The binder covers a patch of Ribonuclease Z where a helix bearing aromatic and aliphatic side chains lies beside a stretch rich in aspartates.

Target sequence: MIFNKEESFILVSQEEISIENFLQNLENEYAKLKNDNLVIDLLGFSKLTPYNVISFLEIAKKYKKNGQSFVLVSNKVSYDDVPDEINLVPTIKEARDIVEMEEIERDLGL

Starting antibody Fv: VH: EVQLVESGGGLVQPGGSLRLSCAASGFTFSDYGMNWVRQAPGKGLEWVGFILSEADGGTTEYSTSVKGRFTISRDNSKNTLYLQMNSLRAEDTAVYYCARFRFRDGSDFWGQGTLVTVSS VL: DIQMTQSPSSLSASVGDRVTITCRASSSVYIVHWYQQKPGKAPKLLIYDASKLQSGVPSRFSGSGSGTDYTLTISSLQPEDFATYYCQQFSSPPLTFGQGTKLEIK

Structure prediction before any mutation:
Amino acid sequence: MIFNKEESFILVSQEEISIENFLQNLENEYAKLKNDNLVIDLLGFSKLTPYNVISFLEIAKKYKKNGQSFVLVSNKVSYDDVPDEINLVPTIKEARDIVEMEEIERDLGL
Amino acid sequence: EVQLVESGGGLVQPGGSLRLSCAASGFTFSDYGMNWVRQAPGKGLEWVGFILSEADGGTTEYSTSVKGRFTISRDNSKNTLYLQMNSLRAEDTAVYYCARFRFRDGSDFWGQGTLVTVSS
Amino acid sequence: DIQMTQSPSSLSASVGDRVTITCRASSSVYIVHWYQQKPGKAPKLLIYDASKLQSGVPSRFSGSGSGTDYTLTISSLQPEDFATYYCQQFSSPPLTFGQGTKLEIK
Repeated sequence: MIFNKEESFILVSQEEISIENFLQNLENEYAKLKNDNLVIDLLGFSKLTPYNVISFLEIAKKYKKNGQSFVLVSNKVSYDDVPDEINLVPTIKEARDIVEMEEIERDLGL
Repeated sequence: EVQLVESGGGLVQPGGSLRLSCAASGFTFSDYGMNWVRQAPGKGLEWVGFILSEADGGTTEYSTSVKGRFTISRDNSKNTLYLQMNSLRAEDTAVYYCARFRFRDGSDFWGQGTLVTVSS
Repeated sequence: DIQMTQSPSSLSASVGDRVTITCRASSSVYIVHWYQQKPGKAPKLLIYDASKLQSGVPSRFSGSGSGTDYTLTISSLQPEDFATYYCQQFSSPPLTFGQGTKLEIK
């Protein structure tokens, strides 16, 4: 997995891997990453299904419970098909905007 | 009005092949995922597999009981769903339903089914 | 594969009774649907996405639950409600059904 530290989050990607194995690797790193906001770059997957996105639901809930942002980035899945608990956006720029907005909301107690 | 009509069922010997069709009308077929679901006589429902809409990736998934033997395909220009069944076994005897779905909305419309009997 | 176990397998109840049918997943799921099937008919969707009522379904039907435990409730049983009821998880292929619950009206 590739980790790129940004000011407000860690950008996580991995090429030439199945979604299942990528998620497993991400779960294996949870102890190291749990106190960071994450942006998960899925743009490298040419095919992505709503079932692939839903497989991230449990880890996304863990980050939310721990007061951290968890945002998926892909333009291959309809927004209407994903759970409201999952932040799915089409670009890394939009993911950054979500992380920054959620940090403001947490700072305000909202 | 929404309609789904299965056809192609019948009697087939073990090890044989059969192709089922599901003709769709009254809705935009290409916007929907499609399920195949079967029900053996006197038994419960068993999910056979699906094919997703192109917007949702267009991929297929299968139950473990049919994977490698059955193939789901669709022709959006003909509004038709297909199930190719190979290497048929007695336990494949069932009524086969097609059903449309949008991902989170469940299977909101079903055909009336077609009977497949696998027997010597 | 995620197994869906329904309880009870069958029950008998009177018109006007409140009936609850449960469905347990072998691991956590997100999307669960409920279907009604009458003899000789195709299944009919009642509840989708755990708790949302399908169009044309009477409001006496409701669904609830999350994670591994889901319920279908009929608040005041009617004679036309005798049927077999199935849950289905829709979160992770294979999209497994419960084994069914046969509801008989006394």

Binder residues are marked heavy or light and numbered sequentially along each chain; all others belong to the target. Each variant is made from, and compared with, the incumbent, the best design so far. All structures and binding effects here come from computation, not measurement.

Light Ile31, in CDR-L1, grazes target Ile54. Would the binder bind better or worse after light Ile31Leu?

Prediction: Worse. No reliable pose emerges, and so slight a contact does not explain the loss.

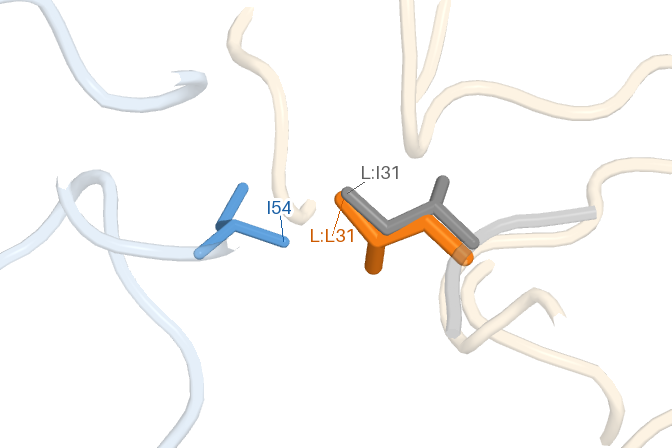
Light Ile31Leu beside target Ile54, with the old side chain gray, the new one orange and the target's residues blue. These views use one predicted model apiece and draw its polar contacts as dashes; some don't hold up in repeat predictions, and the text doesn't count them.

Light Tyr30, in CDR-L1, rests against target Ile54, Leu57 and Pro83. How does light Tyr30Gly alter the interaction?

Prediction: It leaves it about the same, and the incumbent stays. Glycine only brushes Leu57 and Glu58, and heavy Leu52 and light Leu95 leave Tyr51. Gains elsewhere may compensate: heavy Glu61 hydrogen-bonds to Tyr51, and heavy Arg104 forms a salt bridge with Asp84.

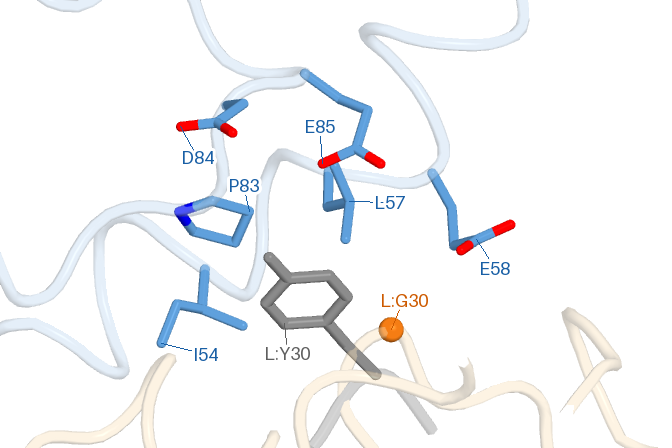
Light Tyr30Gly with target Ile54, Leu57, Glu58 and Pro83.

Light Pro93, in CDR-L3, lies against target Tyr51. What does light Pro93Leu do to binding?

Prediction: It impairs binding greatly, leaving no dependable pose. Proline's compact, rigid ring may shape the loop to fit the tyrosine.

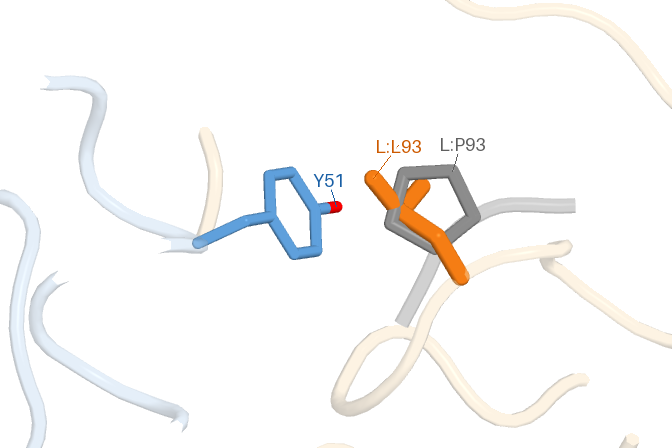
Light Pro93Leu beside target Tyr51.

Heavy Leu52, in CDR-H2, contacts target Thr49 and Tyr51. Would binding be better or worse after heavy Leu52Ile?

Prediction: Far worse. The binder cannot be placed with confidence. Isoleucine is the same size but branches nearer the backbone, so shape probably matters here.

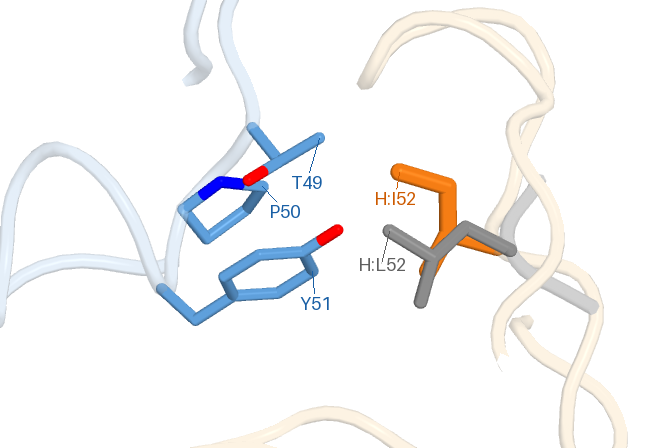
Heavy Leu52Ile with target Thr49, Pro50 and Tyr51.

Heavy Phe103, in CDR-H3, sits against target Pro50, Tyr51, Ile54 and Asp81. How does heavy Phe103Met alter the interaction?

Prediction: The interaction is enhanced, and this variant becomes the incumbent. Methionine keeps Pro50, Tyr51 and Ile54 but leaves Asp81. Its flexible chain may fit the hydrophobic patch more easily than a rigid ring.

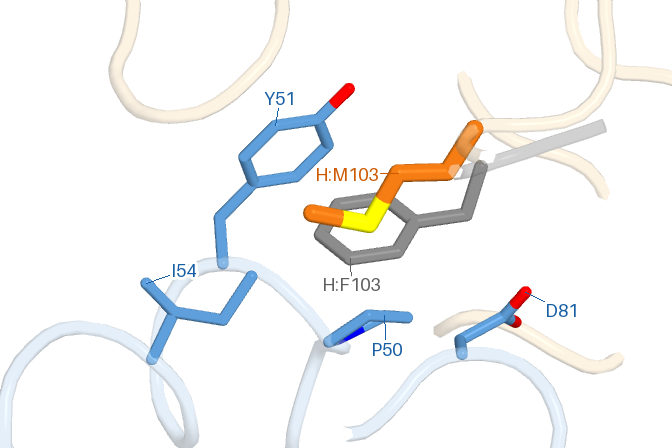
Heavy Phe103Met with target Pro50, Tyr51, Ile54 and Asp81.

Heavy Gly33, in CDR-H1, makes no lasting contact with the target. What does heavy Gly33Glu do to binding?

Prediction: It enhances binding and is carried forward. Glutamate lies against Tyr51 and hydrogen-bonds to it. The pose shifts: heavy Ser53 hydrogen-bonds to Asp81 and heavy Asp56 to the Ser78 backbone, while heavy Leu52 leaves Tyr51 and heavy Met103 leaves Pro50 and Tyr51. The polar gains seem to outweigh the lost packing.

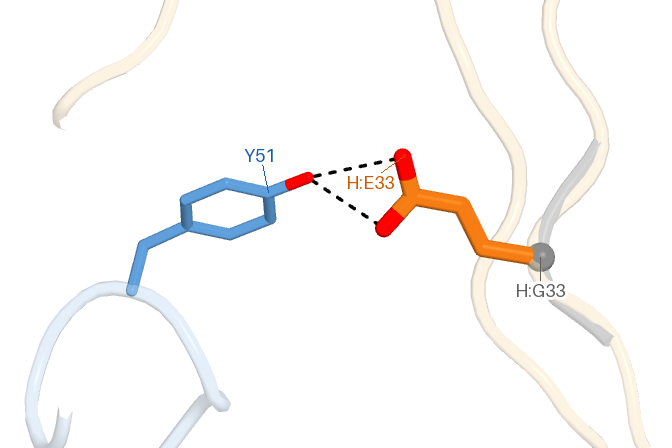
Heavy Gly33Glu beside target Tyr51, with the old binder laid onto the new pose.

Light Tyr30 now rests on target Ser55 and Glu58. Would the binder bind better or worse after light Tyr30Asn?

Prediction: Better, and the edit is kept. Asparagine hydrogen-bonds to the Ile54 backbone and touches Leu57. Since glycine is tolerated in the starting design, the ring seems dispensable, and a short amide may add a useful polar contact.

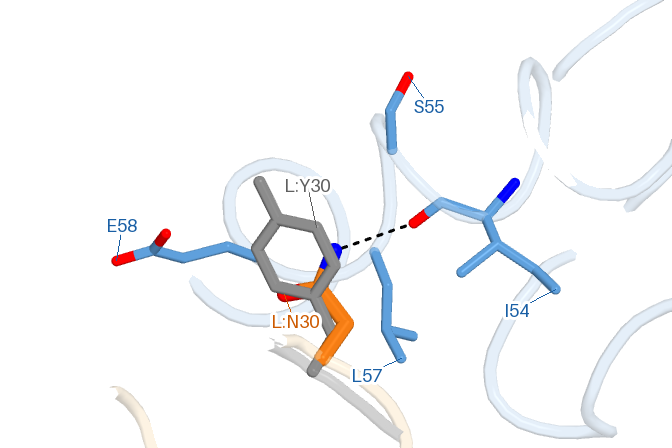
Light Tyr30Asn with target Ile54, Ser55, Leu57 and Glu58.

Heavy Arg104, in CDR-H3, lies along target Tyr79, Asp80 and Asp84. It hydrogen-bonds to the Tyr79 backbone, and its own backbone bonds to that of Asp80. How does heavy Arg104Ile alter the interaction?

Prediction: The interaction is greatly diminished. Isoleucine meets Asp81, Val82 and Pro83 instead, while heavy Arg102 loses Asp80 and heavy Met103 loses Asp81 and Val82. In this incumbent, the arginine's hydrogen bonds probably hold the loop against the acidic stretch.

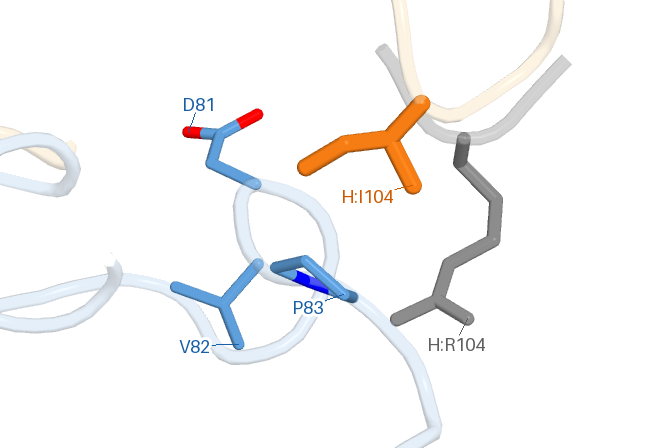
Heavy Arg104Ile with target Asp81, Val82 and Pro83, the old binder overlaid on the new pose.

In CDR-H3, heavy Phe101 and heavy Asp108 have no persistent target contact, while heavy Arg104 holds Tyr79, Asp80 and Asp84. What does heavy Phe101Tyr + heavy Arg104Ile + heavy Asp108Glu do to binding?

Prediction: It impairs binding severely. Isoleucine touches only Asp80, and the other new residues form no stable contact. Heavy Met103 gains Ile54, but it and heavy Ser53 lose their contacts with Asp81. Losing the arginine may contribute, though the other edits could also matter.

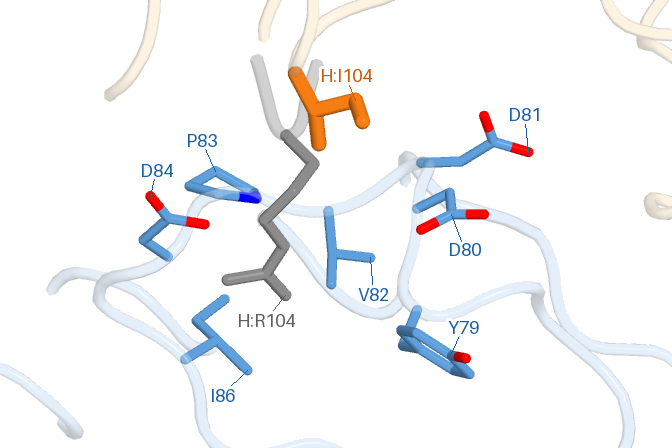
Heavy Arg104Ile with the target stretch from Tyr79 to Asp84.

Heavy Arg104 still bonds to the backbone of target Tyr79 and Asp80. Would binding be better or worse after heavy Arg104Trp?

Prediction: Far worse. Tryptophan leans on Asp81 and Val82 without those bonds. Heavy Arg102 trades contact with Asp80 for a salt bridge to Asp81, and heavy Met103 loses Val82 and Pro83. Bulk apparently cannot replace the arginine's polar hold here.

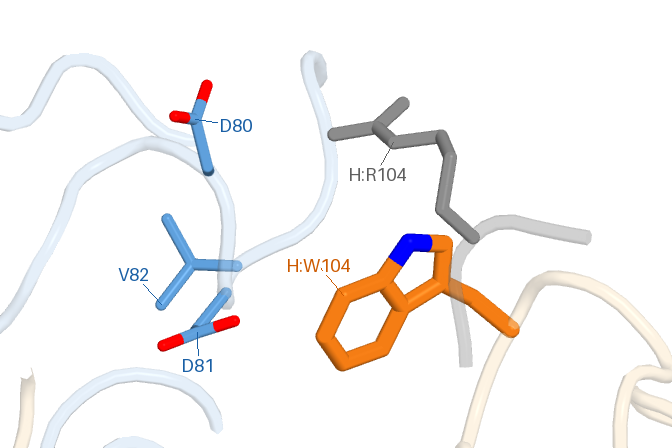
Heavy Arg104Trp with target Asp80, Asp81 and Val82, the old binder overlaid on the new pose.

Heavy Asp56, in CDR-H2, hydrogen-bonds to the target's Ser78 backbone and touches Pro50 and the likewise negative Asp81. Heavy Arg104 holds Tyr79, Asp80 and Asp84, and light Phe90, in CDR-L3, contacts Tyr51. How does heavy Asp56Tyr + heavy Arg104Ile + light Phe90Ala alter the interaction?

Prediction: The interaction is enhanced, and all three edits join the incumbent. Heavy Tyr56 keeps the Ser78 bond, hydrogen-bonds to Asp81 and lies against Pro50, Val77 and Asp81. Heavy Ile104 covers Asp81, Val82 and Pro83, while light Ala90 scarcely reaches Tyr51. Heavy Arg102 gains a hydrogen bond to the Asp80 backbone and a salt bridge with Asp81. Relieved charge repulsion and this new anchor may explain why isoleucine is now tolerated, but no single edit can be credited.

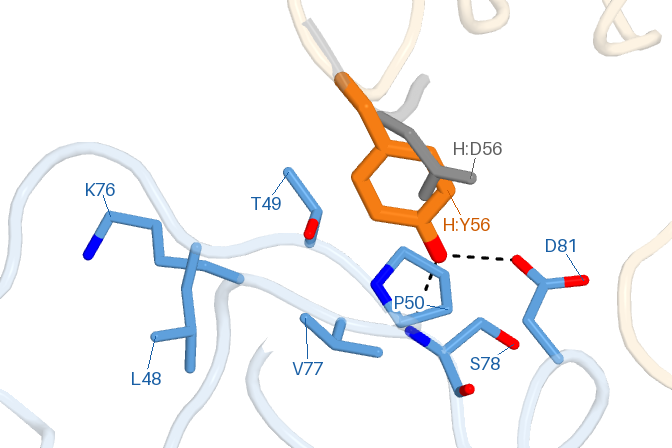
Heavy Asp56Tyr with target Pro50, Val77, Ser78 and Asp81, the old binder overlaid on the new pose.

Heavy Arg102, in CDR-H3, now engages the target's Asp80 backbone and Asp81. What does heavy Arg102Gly do to binding?

Prediction: It impairs binding. Glycine has no lasting target contact, so the missing salt bridge and hydrogen bond are the likely cost.

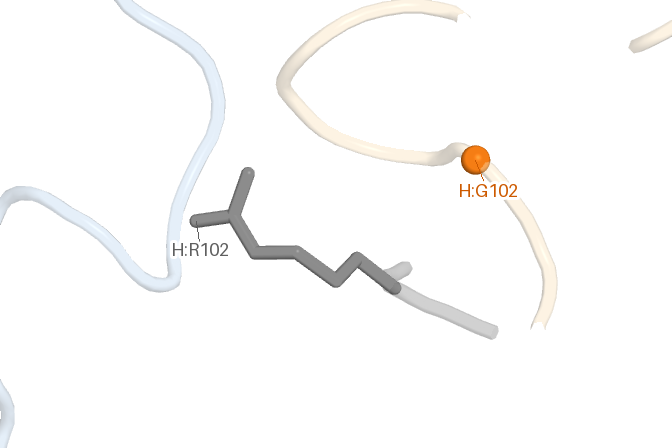
Heavy Arg102Gly, with the old binder overlaid on the new pose and no target residue near enough to draw.

Heavy Leu52 contacts target Thr49 and, once more, Tyr51; heavy Phe101 grazes Tyr51; and heavy Ile104 covers Asp81, Val82 and Pro83. Would binding be better or worse after heavy Leu52Ile + heavy Phe101Leu + heavy Ile104Arg?

Prediction: Far worse. Heavy Ile52 keeps only Thr49, and heavy Leu101 just brushes Tyr51. Heavy Arg104 bonds to the Asp80 and Val82 backbones and forms a salt bridge with Asp84, but heavy Arg102 loses its Asp80 bond. Heavy Leu52Ile is a suspect, given its earlier result alone, though this variant does not isolate it.

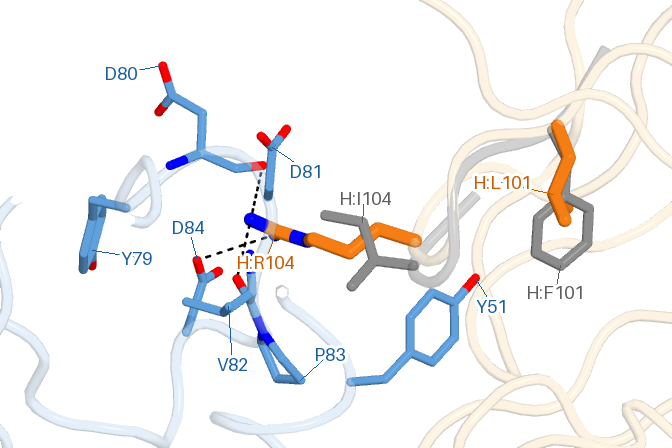
Heavy Ile104Arg + heavy Phe101Leu with target Tyr51 and the stretch from Tyr79 to Asp84.

Heavy Phe50, in CDR-H2, sits against target Tyr51. How does heavy Phe50Ser alter the interaction?

Prediction: It leaves it essentially unaltered, and the incumbent stays. Serine makes no stable contact, which suggests that the other residues around Tyr51 suffice.

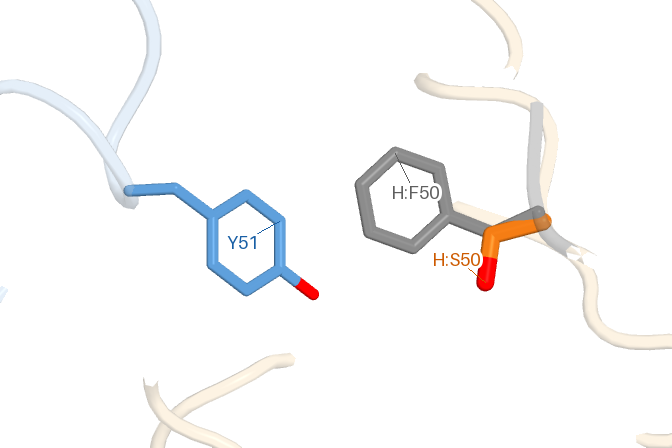
Heavy Phe50Ser beside target Tyr51.

Heavy Met103 now nestles among target Pro50, Tyr51, Ile54 and Val82. What does heavy Met103Leu do to binding?

Prediction: It impairs binding greatly. Leucine reaches only Pro50 and Asp81, and both heavy Glu33 and heavy Leu52 lose Tyr51. Methionine's slender, unbranched chain seems to suit this space better than either leucine or phenylalanine.

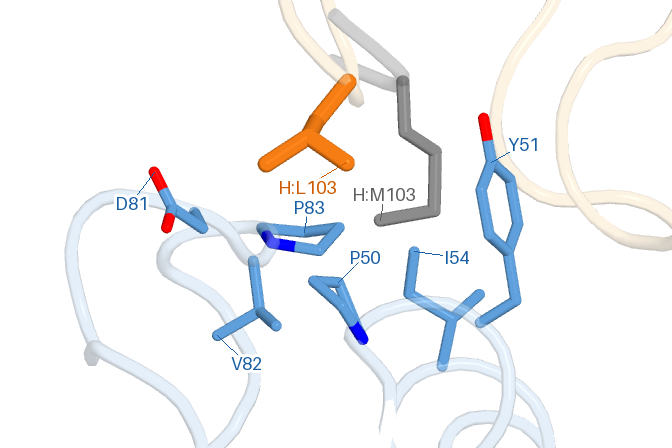
Heavy Met103Leu with target Pro50, Tyr51, Ile54, Asp81 and Val82.

The best design overall carries heavy Gly33Glu + heavy Asp56Tyr + heavy Phe103Met + heavy Arg104Ile + light Tyr30Asn + light Phe90Ala. It is predicted to bind far better than the starting design, with a confidently modelled interface.

Final sequence: VH: EVQLVESGGGLVQPGGSLRLSCAASGFTFSDYEMNWVRQAPGKGLEWVGFILSEAYGGTTEYSTSVKGRFTISRDNSKNTLYLQMNSLRAEDTAVYYCARFRMIDGSDFWGQGTLVTVSS VL: DIQMTQSPSSLSASVGDRVTITCRASSSVNIVHWYQQKPGKAPKLLIYDASKLQSGVPSRFSGSGSGTDYTLTISSLQPEDFATYYCQQASSPPLTFGQGTKLEIK

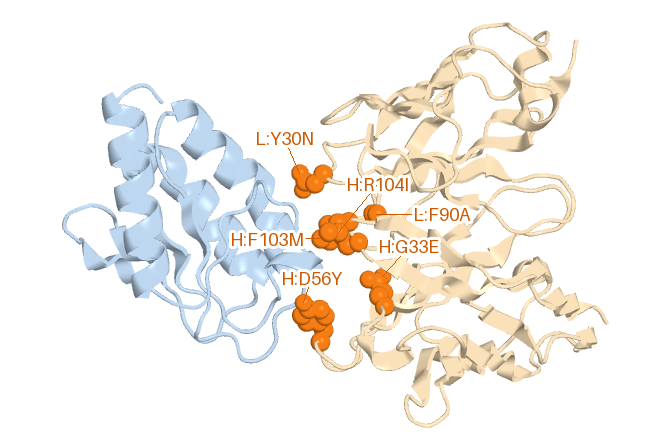
The final complex, with the target pale blue, the binder pale orange and side chains that differ from the start as orange spheres.

What does this target want from a binder?

Around target Tyr51 and Ile54, the predictions favor closely fitted packing from flexible heavy Met103, heavy Leu52 and light Pro93, with a hydrogen-bond partner at heavy Glu33 and a small amide at light Asn30. Heavy Phe50 appears dispensable. Along target Val77 to Pro83, they favor a positive charge at heavy Arg102, with neutral, hydrogen-bonding heavy Tyr56 and hydrophobic heavy Ile104, the latter pair supported only in combination with light Ala90.

The predictions argue against leucine at heavy 103, light 31 or light 93, and isoleucine at heavy 52, however mild some of those swaps look. They also discourage removing a CDR-H3 arginine that bonds to the acidic stretch's backbone unless another residue takes over that hold.